A lone tyrosine stands out among the methionines, leucines and charged residues of this site on inosine-5'-monophosphate dehydrogenase from Nitrososphaerota. The binder is a 63-residue minibinder that meets it with two helices.

Target: MIRIPELTQIRKHREELKLNQRQLAKKCDIQPSYLNMIENGNCDPSYKVLVKISKVINSEMQKNLNKLITADKIFIKNLVTAKRGDSLDDTVKIMKRNDFSQIPVTDSHGCVGLITEDSMVNYIKTHGDISFSTVKVKDAMEVPPPSIDVDSKIDSSIMELLYDSRCVLVTNKGKLCGIITKIDAIRGLMKK

Starting binder: DLEEEALRIFDEALKRFFSRVAEIREGSDGDGDDEEVDDEIVFEFFLFKTEFEAKLDELEKRQ

Predicted structure:
């Protein structure tokens, strides 16, 4: 069952959809003056009318969300990776050269971890007087981030992954081809 | 800077969105109409997107 919004929420949702009262009224098959009275609280519409308005609003929201872009439009194309046997010194040089704060760690089987500035610092702090030249990536890396396919839409499921993880990997037919960060997702959501 | 503030706004918006999603899932009793739960989550995601866009527009105007 579609929830019936408060009358003041109808105006809010209409405006968020970029519809004027005439446009929404037409989609609901009601008069614009009637919709205006409903939005202003100047009449008590029937339950049937409220359900119809709610269904139209939901349908328009779905149309907007169906325009969401796919991962292939936003991920970083120039993917740089590290190997488990690399030193943290080598990793810092890669990060500085590319202005990255995180790098996927790969081997012959795929992505096996994620090395970040934070994970390196935390490892050194936890293990005391160890230098960056002696620590290997495999010892300081985090678990591998989740992955999605290049054709995946940037929707609520991707946002859930980004909420729990530093980044999301992008694959094409199983091959790692990119990475999405929160900044990349922000750009994807803002595209029209 | 501007990028850090955008990330903070994004994180706050995501936290609110997932708090709402948790409420919707908890309220369904598990024997409700799964289509209605999914529709409600889609509605909340649309609100998340539009509210975030509005806050970013405000941030850009403030500089």
């Amino acid at each position: 069952m579609i929830r019936i919004p408060e009358l003041t929420q109808i105006r809010k949702h209409r405006e968020e959809l970029k519809l004027n009262q005439r446009q929404l009224a037409k989609k609901c098959d009601i008069q614009p003056s009637y919709l205006n009275m409903i939005e202003n609280g100047n009449c008590d519409p029937s339950y049937k009318v409220l359900v119809k308005i709610s269904k139209v609003i939901n349908s328009e929201m779905q149309k907007n969300l169906n325009k969401l872009i796919t991962a292939d439009k936003i991920f970083i194309k120039n993917l740089v990776t590290a190997k488990r046997g690399d030193s943290l010194d080598d990793t810092v040089k890669i990060m500085k050269r590319n202005d990255f704060s995180q790098i996927p760690v790969t081997d012959s089987h795929g992505c096996v971890g994620l090395i970040t500035e934070d994970s390196m610092v935390n490892y050194i702090k936890t293990h005391g007087d160890i230098s960056f030249s002696t620590v290997k990536v495999k010892d300081a890396m985090e678990v591998p981030p989740p992955s999605i396919d290049v054709d995946s839409k940037i929707d609520s499921s991707i946002m859930e992954l980004l909420y729990d993880s530093r980044c999301v990997l992008v694959t094409n037919k199983g091959k790692l081809c990119g990475i999405i960060t929160k900044i990349d997702a922000i750009r994807g959501l803002m595209k029209k | 800077d501007l990028e850090e503030e955008a990330l903070r706004i994004f994180d706050e918006a995501l936290k609110r969105f997932f708090s709402r999603v948790a409420e919707i899932r908890e309220g369904s009793d598990g024997d409700g109409d799964d289509e209605e739960v999914d529709d409600e989550i889609v509605f909340e995601f649309f609100l998340f997107k539009t509210e975030f866009e509005a806050k970013l527009d405000e941030l850009e105007k403030r500089q």

Structures and binding changes here all come from computer prediction, not measurement. Each mutant is built on and compared with the best design so far, the incumbent. Changed residues always belong to the binder, and the residues they touch to the target.

## Val42Ile

Val42, in the binder's second helix, grazes the target's Gln62 and Leu65. The mutant's predicted binding parallels the incumbent's, so the change is dropped. Its placement is too uncertain to say what the extra carbon does.

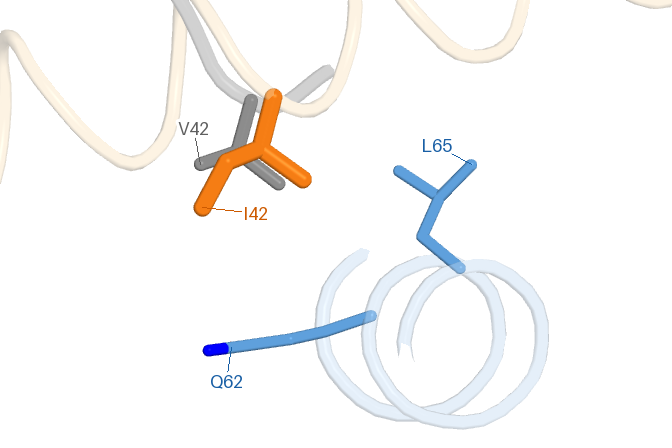
Val42Ile near Gln62 and Leu65, with the old side chain gray, the new one orange and target residues blue. In every panel, a dashed line is a polar contact in that particular model; some don't hold up in repeat predictions, and the text doesn't count them.

## Phe52Tyr

Further along that helix, Phe52 rests on the target's Ile186 and Leu189. With tyrosine here, the binder is expected to grip more loosely. No reliable pose emerges, but a hydroxyl may be costly to bury against these aliphatic side chains.

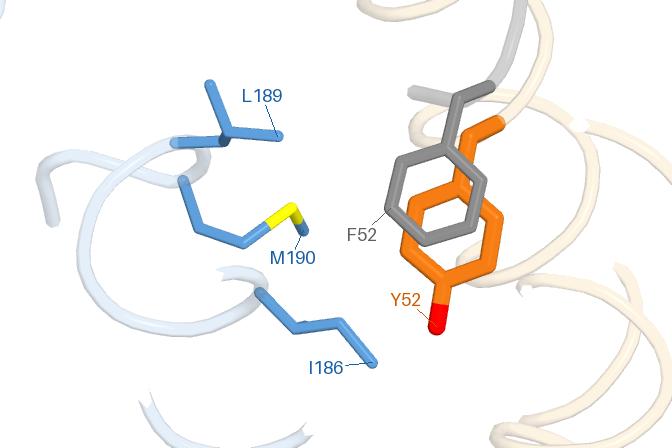
Phe52Tyr with target Ile186, Leu189 and Met190.

## Leu14Tyr, Phe52Glu, Leu56Met

Leu14, in the first helix, contacts the target's Met159 and Tyr163. Phe52 covers Ile186 and Leu189, and Leu56 meets Met190. The computed effect on binding is unfavorable, with no dependable pose. A charge facing hydrophobic residues at position 52 is one suspect, though the changes cannot be separated.

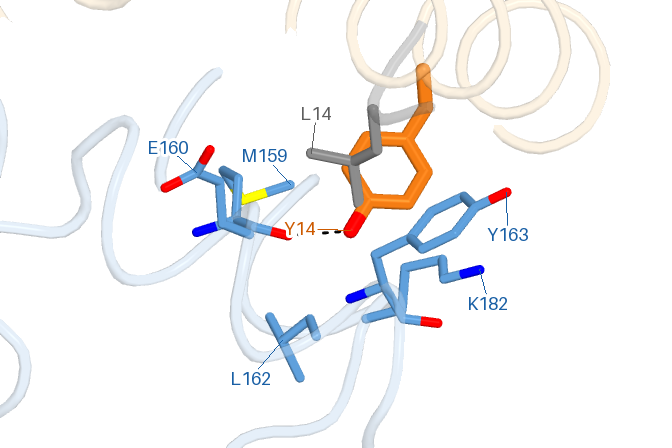
Leu14Tyr among target Met159, Glu160, Leu162, Tyr163 and Lys182.

## Phe10Asp, Asp11Ser

In the first helix, Phe10 lies against the target's Met159, Lys182 and Ile186, while Asp11 forms a salt bridge with Lys182. In silico, this pair looks like a downgrade. The pose is uncertain, and losing either the ring's packing or the original charge pair could be responsible.

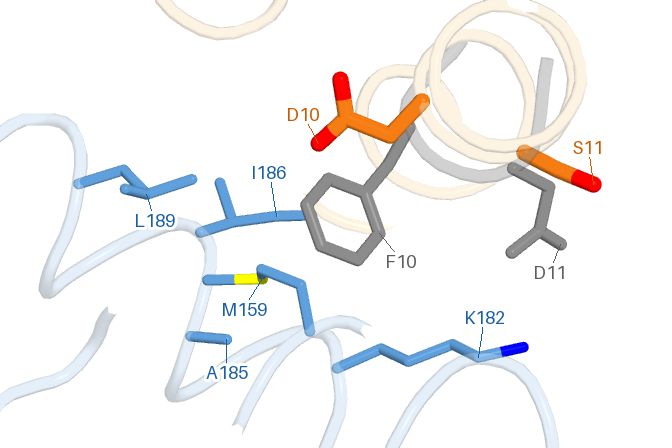
Phe10Asp and Asp11Ser, overlaid on the earlier pose, near target Met159, Lys182 and Ile186.

## Phe48Trp, Lys49Ala, Glu53Asp

All three second-helix residues reach the target's Leu189, Glu53 only faintly, and Lys49 also touches Leu68. The mutant underperforms the incumbent in predicted binding. There is no trustworthy pose, but tryptophan might crowd the surface, or alanine might sacrifice the packing of lysine's long stem.

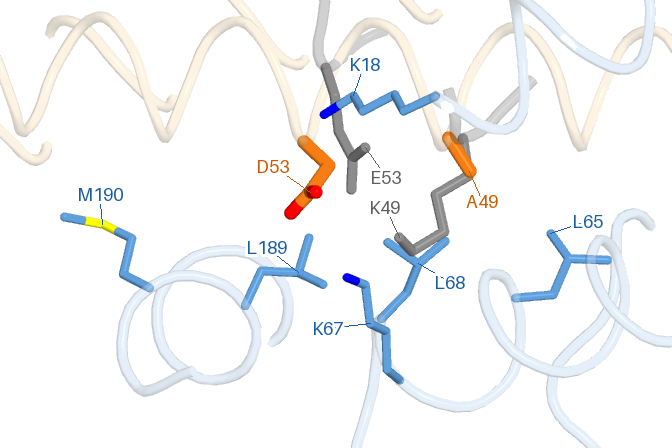
Lys49Ala and Glu53Asp near target Leu68, Leu189 and Met190.

## Phe45Val

Phe45, midway along the second helix, spans the target's Leu65, Asp155, Ser156 and Met159. Once it becomes valine, the modelled grip loosens. The mutant cannot be placed confidently, but a short, branched side chain probably cannot cover the same ground, and valine also suits helices less well.

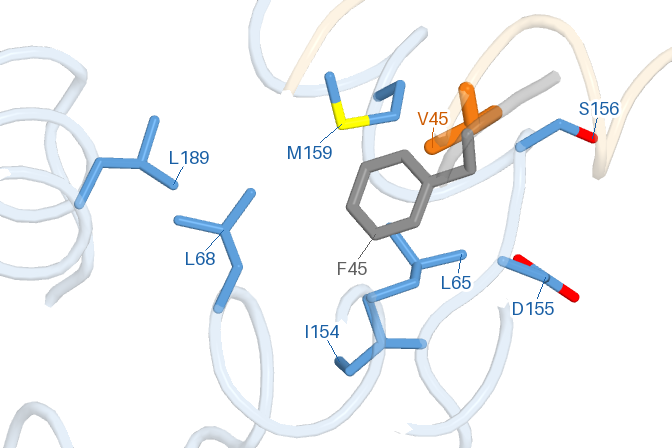
Phe45Val with target Leu65, Asp155, Ser156 and Met159.

## Asp11Glu, Glu53Tyr

Asp11 pairs with the target's Lys182, and Glu53 brushes Leu189. Together, these changes are predicted to be unfavorable for binding, and no firm pose results. Glutamate keeps the charge, so its extra length or the bulky tyrosine could be the problem.

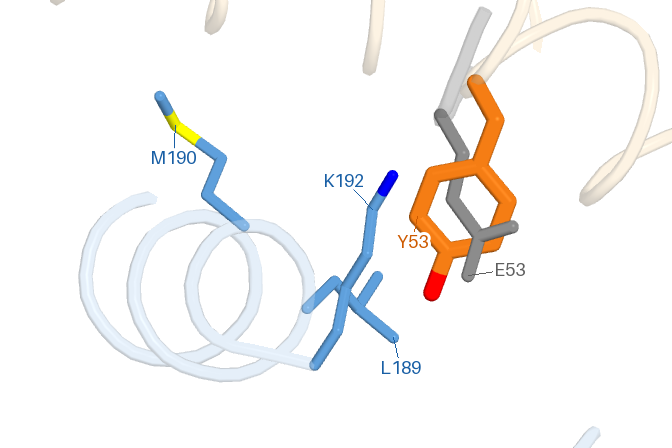
Glu53Tyr beside target Leu189, Met190 and Lys192.

## Phe43Ala

Phe43, in the second helix, sits against the target's His13 and Met61. Computationally, removing the ring looks like a wash, and the incumbent stays.

Alanine keeps only Met61. The binder's Val42 gains packing on Leu65, Phe45 loses Leu65 and Met159, and Phe46 trades Glu16 for Leu68. The interface seems to resettle around the gap.

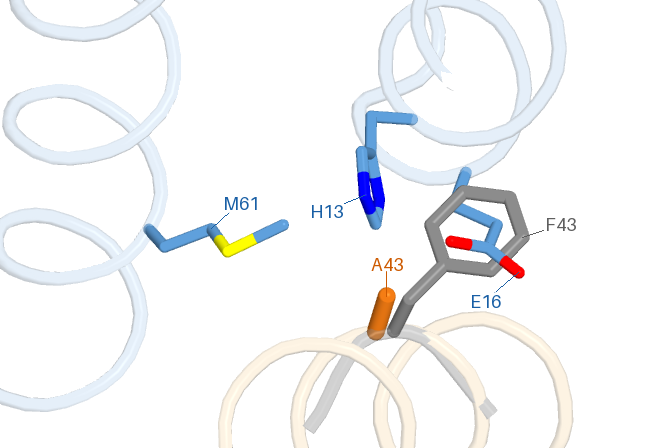
Phe43Ala near target His13, Glu16 and Met61, with the old binder overlaid on the new pose.

## Leu47His

Leu47, also in the second helix, leans on the target's Glu16. The histidine mutant's predicted binding outperforms the incumbent's, and it takes over. His47 hydrogen-bonds to Glu16, which likely gives that carboxylate a better partner than a hydrocarbon side chain.

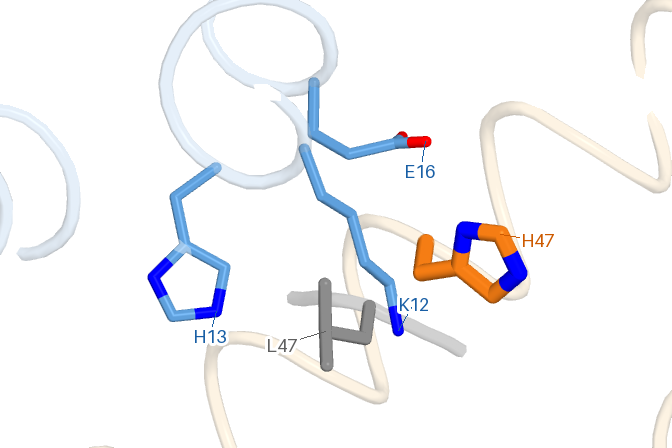
Leu47His with target Lys12, His13 and Glu16.

## Glu36Asp, Phe43Met, Lys49Met

In the new incumbent, Glu36 touches the target's Arg3, Phe43 contacts His13, Leu17, Ile57 and Met61, and Lys49 lies on Leu189. With these changes, a looser grip is expected. No credible pose explains why, and since alanine was tolerated at 43, losing that ring is not an obvious cause.

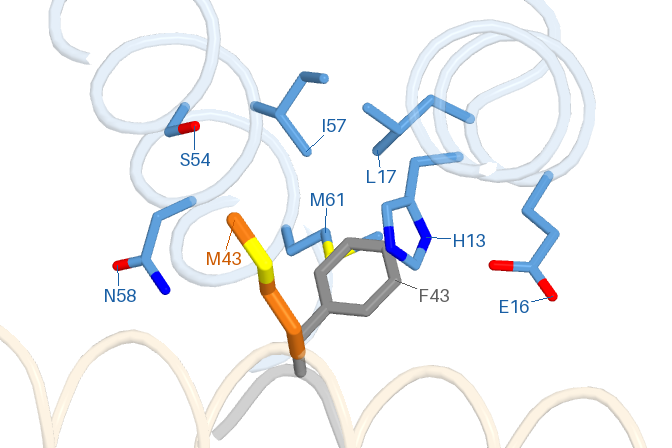
Phe43Met among target His13, Leu17, Ile57 and Met61.

## Ile41Leu, Phe46Ile

Ile41 only skims the target's Ser156, whereas Phe46 spreads over Met61, Asn64, Leu65 and Leu68. The modelled effect on binding is unfavorable. Leu41 has no lasting contact, and Ile46 retains just Met61. The lost coverage at 46 is the likelier cause, although neither change is tried alone.

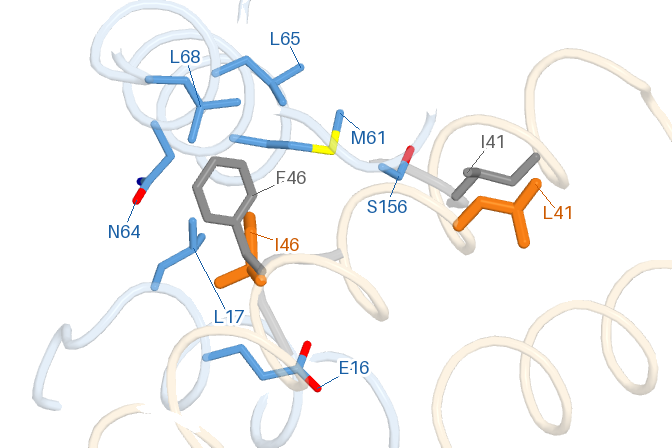
Phe46Ile and Ile41Leu near target Met61, Asn64, Leu65, Leu68 and Ser156.

## Glu40Tyr

Glu40, in the second helix, both contacts and forms a salt bridge with the target's Arg3. In silico the swap comes out about even, and it is not kept. Tyr40 still lies against Arg3, and the binder's Val42 picks up Gln62. This packing may offset the lost charge pair.

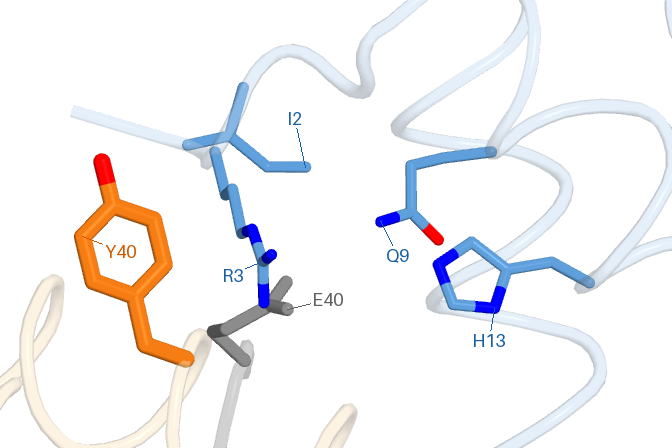
Glu40Tyr with target Arg3, Gln9 and His13.

## Asp33Leu, Phe46Tyr

Asp33, in the binder's loop, grazes the target's Met1, and Phe46 covers Met61, Asn64, Leu65 and Leu68. Predicted binding parallels that of the incumbent, which stays.

Leu33 finds no steady partner. Tyr46 gives up Leu68, reaches Glu16 and Leu17, and hydrogen-bonds to Asn64. Keeping a ring apparently preserves broad coverage, but the new bond brings no evident net gain.

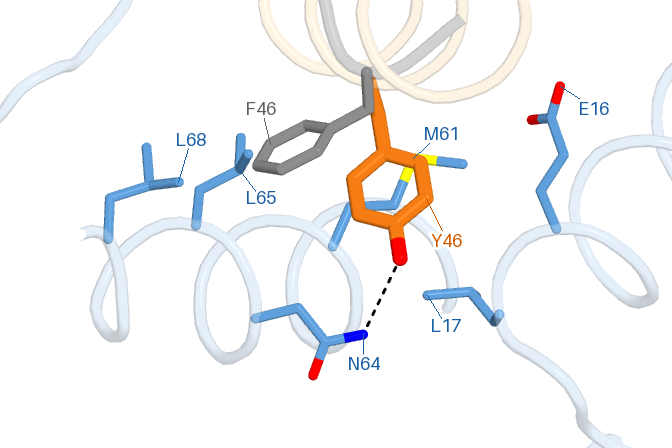
Phe46Tyr among target Glu16, Leu17, Met61, Asn64, Leu65 and Leu68.

## Phe18Val, Phe52Leu, Glu53Gln

Phe18, in the first helix, contacts the target's Met159, Glu160 and Tyr163. Phe52 rests on Ile186 and Leu189, and Glu53 brushes Leu189. With all three changed, the binder is predicted to grip far more tightly, making this the incumbent.

Val18 keeps only Tyr163, while Leu52 and Gln53 just graze Leu189 and Met190, respectively. Elsewhere, the binder's Phe17 and Phe48 gain Met159, Arg25 forms a salt bridge with Glu160, and Glu3 loses one with Arg187. Smaller side chains may let the helices seat better, but no single change can take the credit.

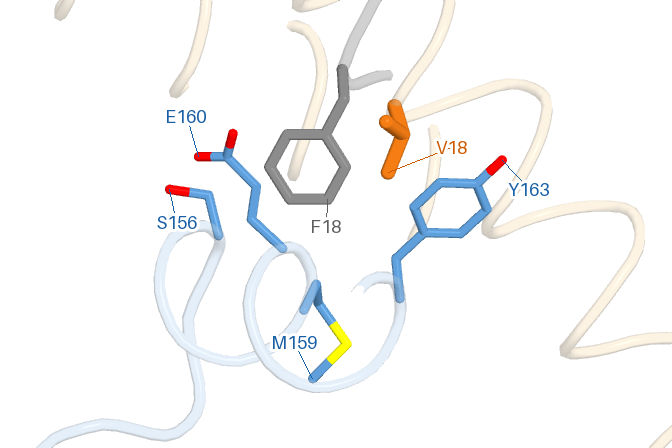
Phe18Val with target Ser156, Met159, Glu160 and Tyr163.

## Asp39Leu, Val42Ser

Early in the second helix, Asp39 touches the target's Met61, and Val42 now contacts Met61 and Leu65. The computed effect is favorable for binding, and both changes are kept.

Leu39 extends over Ile57, Asn58 and Met61, while Ser42 retains valine's partners. The binder's Glu40 gains a hydrogen bond to His13, and Phe46 picks up Leu68 as Lys49 loses it. Replacing a charge beside hydrophobic residues plausibly helps, though serine's share is unknown.

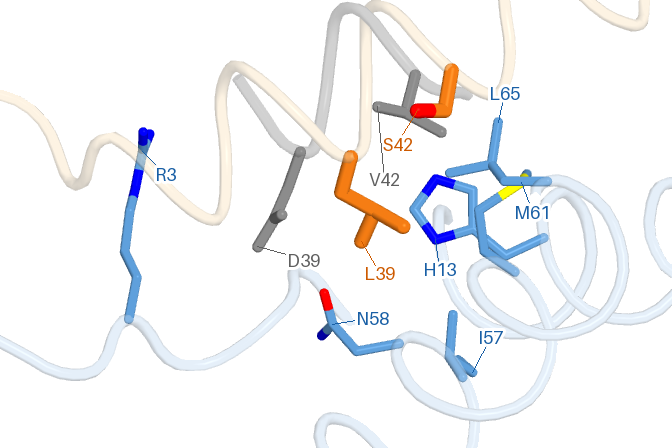
Asp39Leu and Val42Ser near target Ile57, Asn58, Met61 and Leu65.

## What the predictions favor

The best design carries Phe18Val, Asp39Leu, Val42Ser, Leu47His, Phe52Leu and Glu53Gln. Its interface is confidently modelled, and its predicted binding is far better than at the start.

Final binder: DLEEEALRIFDEALKRFVSRVAEIREGSDGDGDDEEVDLEISFEFFHFKTELQAKLDELEKRQ

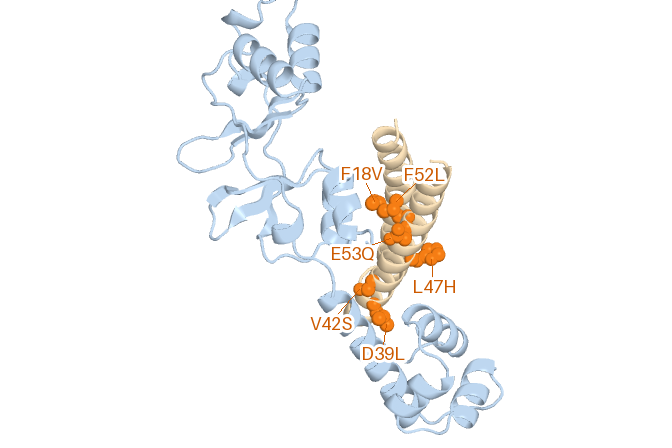
The final complex, with the target pale blue, the binder pale orange and changed side chains as orange spheres.

The predictions favor a hydrophobic face, with binder Phe10, Leu14, Phe17, Phe45 and Phe48 gathered around the target's Met159, and Leu39 and an aromatic residue at 46 on the helix bearing Met61. The ring at 45 has the most direct support, while the one at 43 appears dispensable. Smaller nonpolar residues at 18 and 52 are favored, at least together with Gln53.

Polar groups do best with a partner: binder Asp11 with target Lys182, Arg25 with Glu160, Glu40 with His13, and Lys49 and Gln53 with the backbone of Leu189 and Lys191. Histidine is favored at 47, although its bond to Glu16 is absent from the final model.

Avoid small branched residues at 45 and probably 46, and a hydroxyl or probably a charge at 52. Replacing Phe10, Asp11 or Lys49 also looks risky, though those changes were only tried in combinations.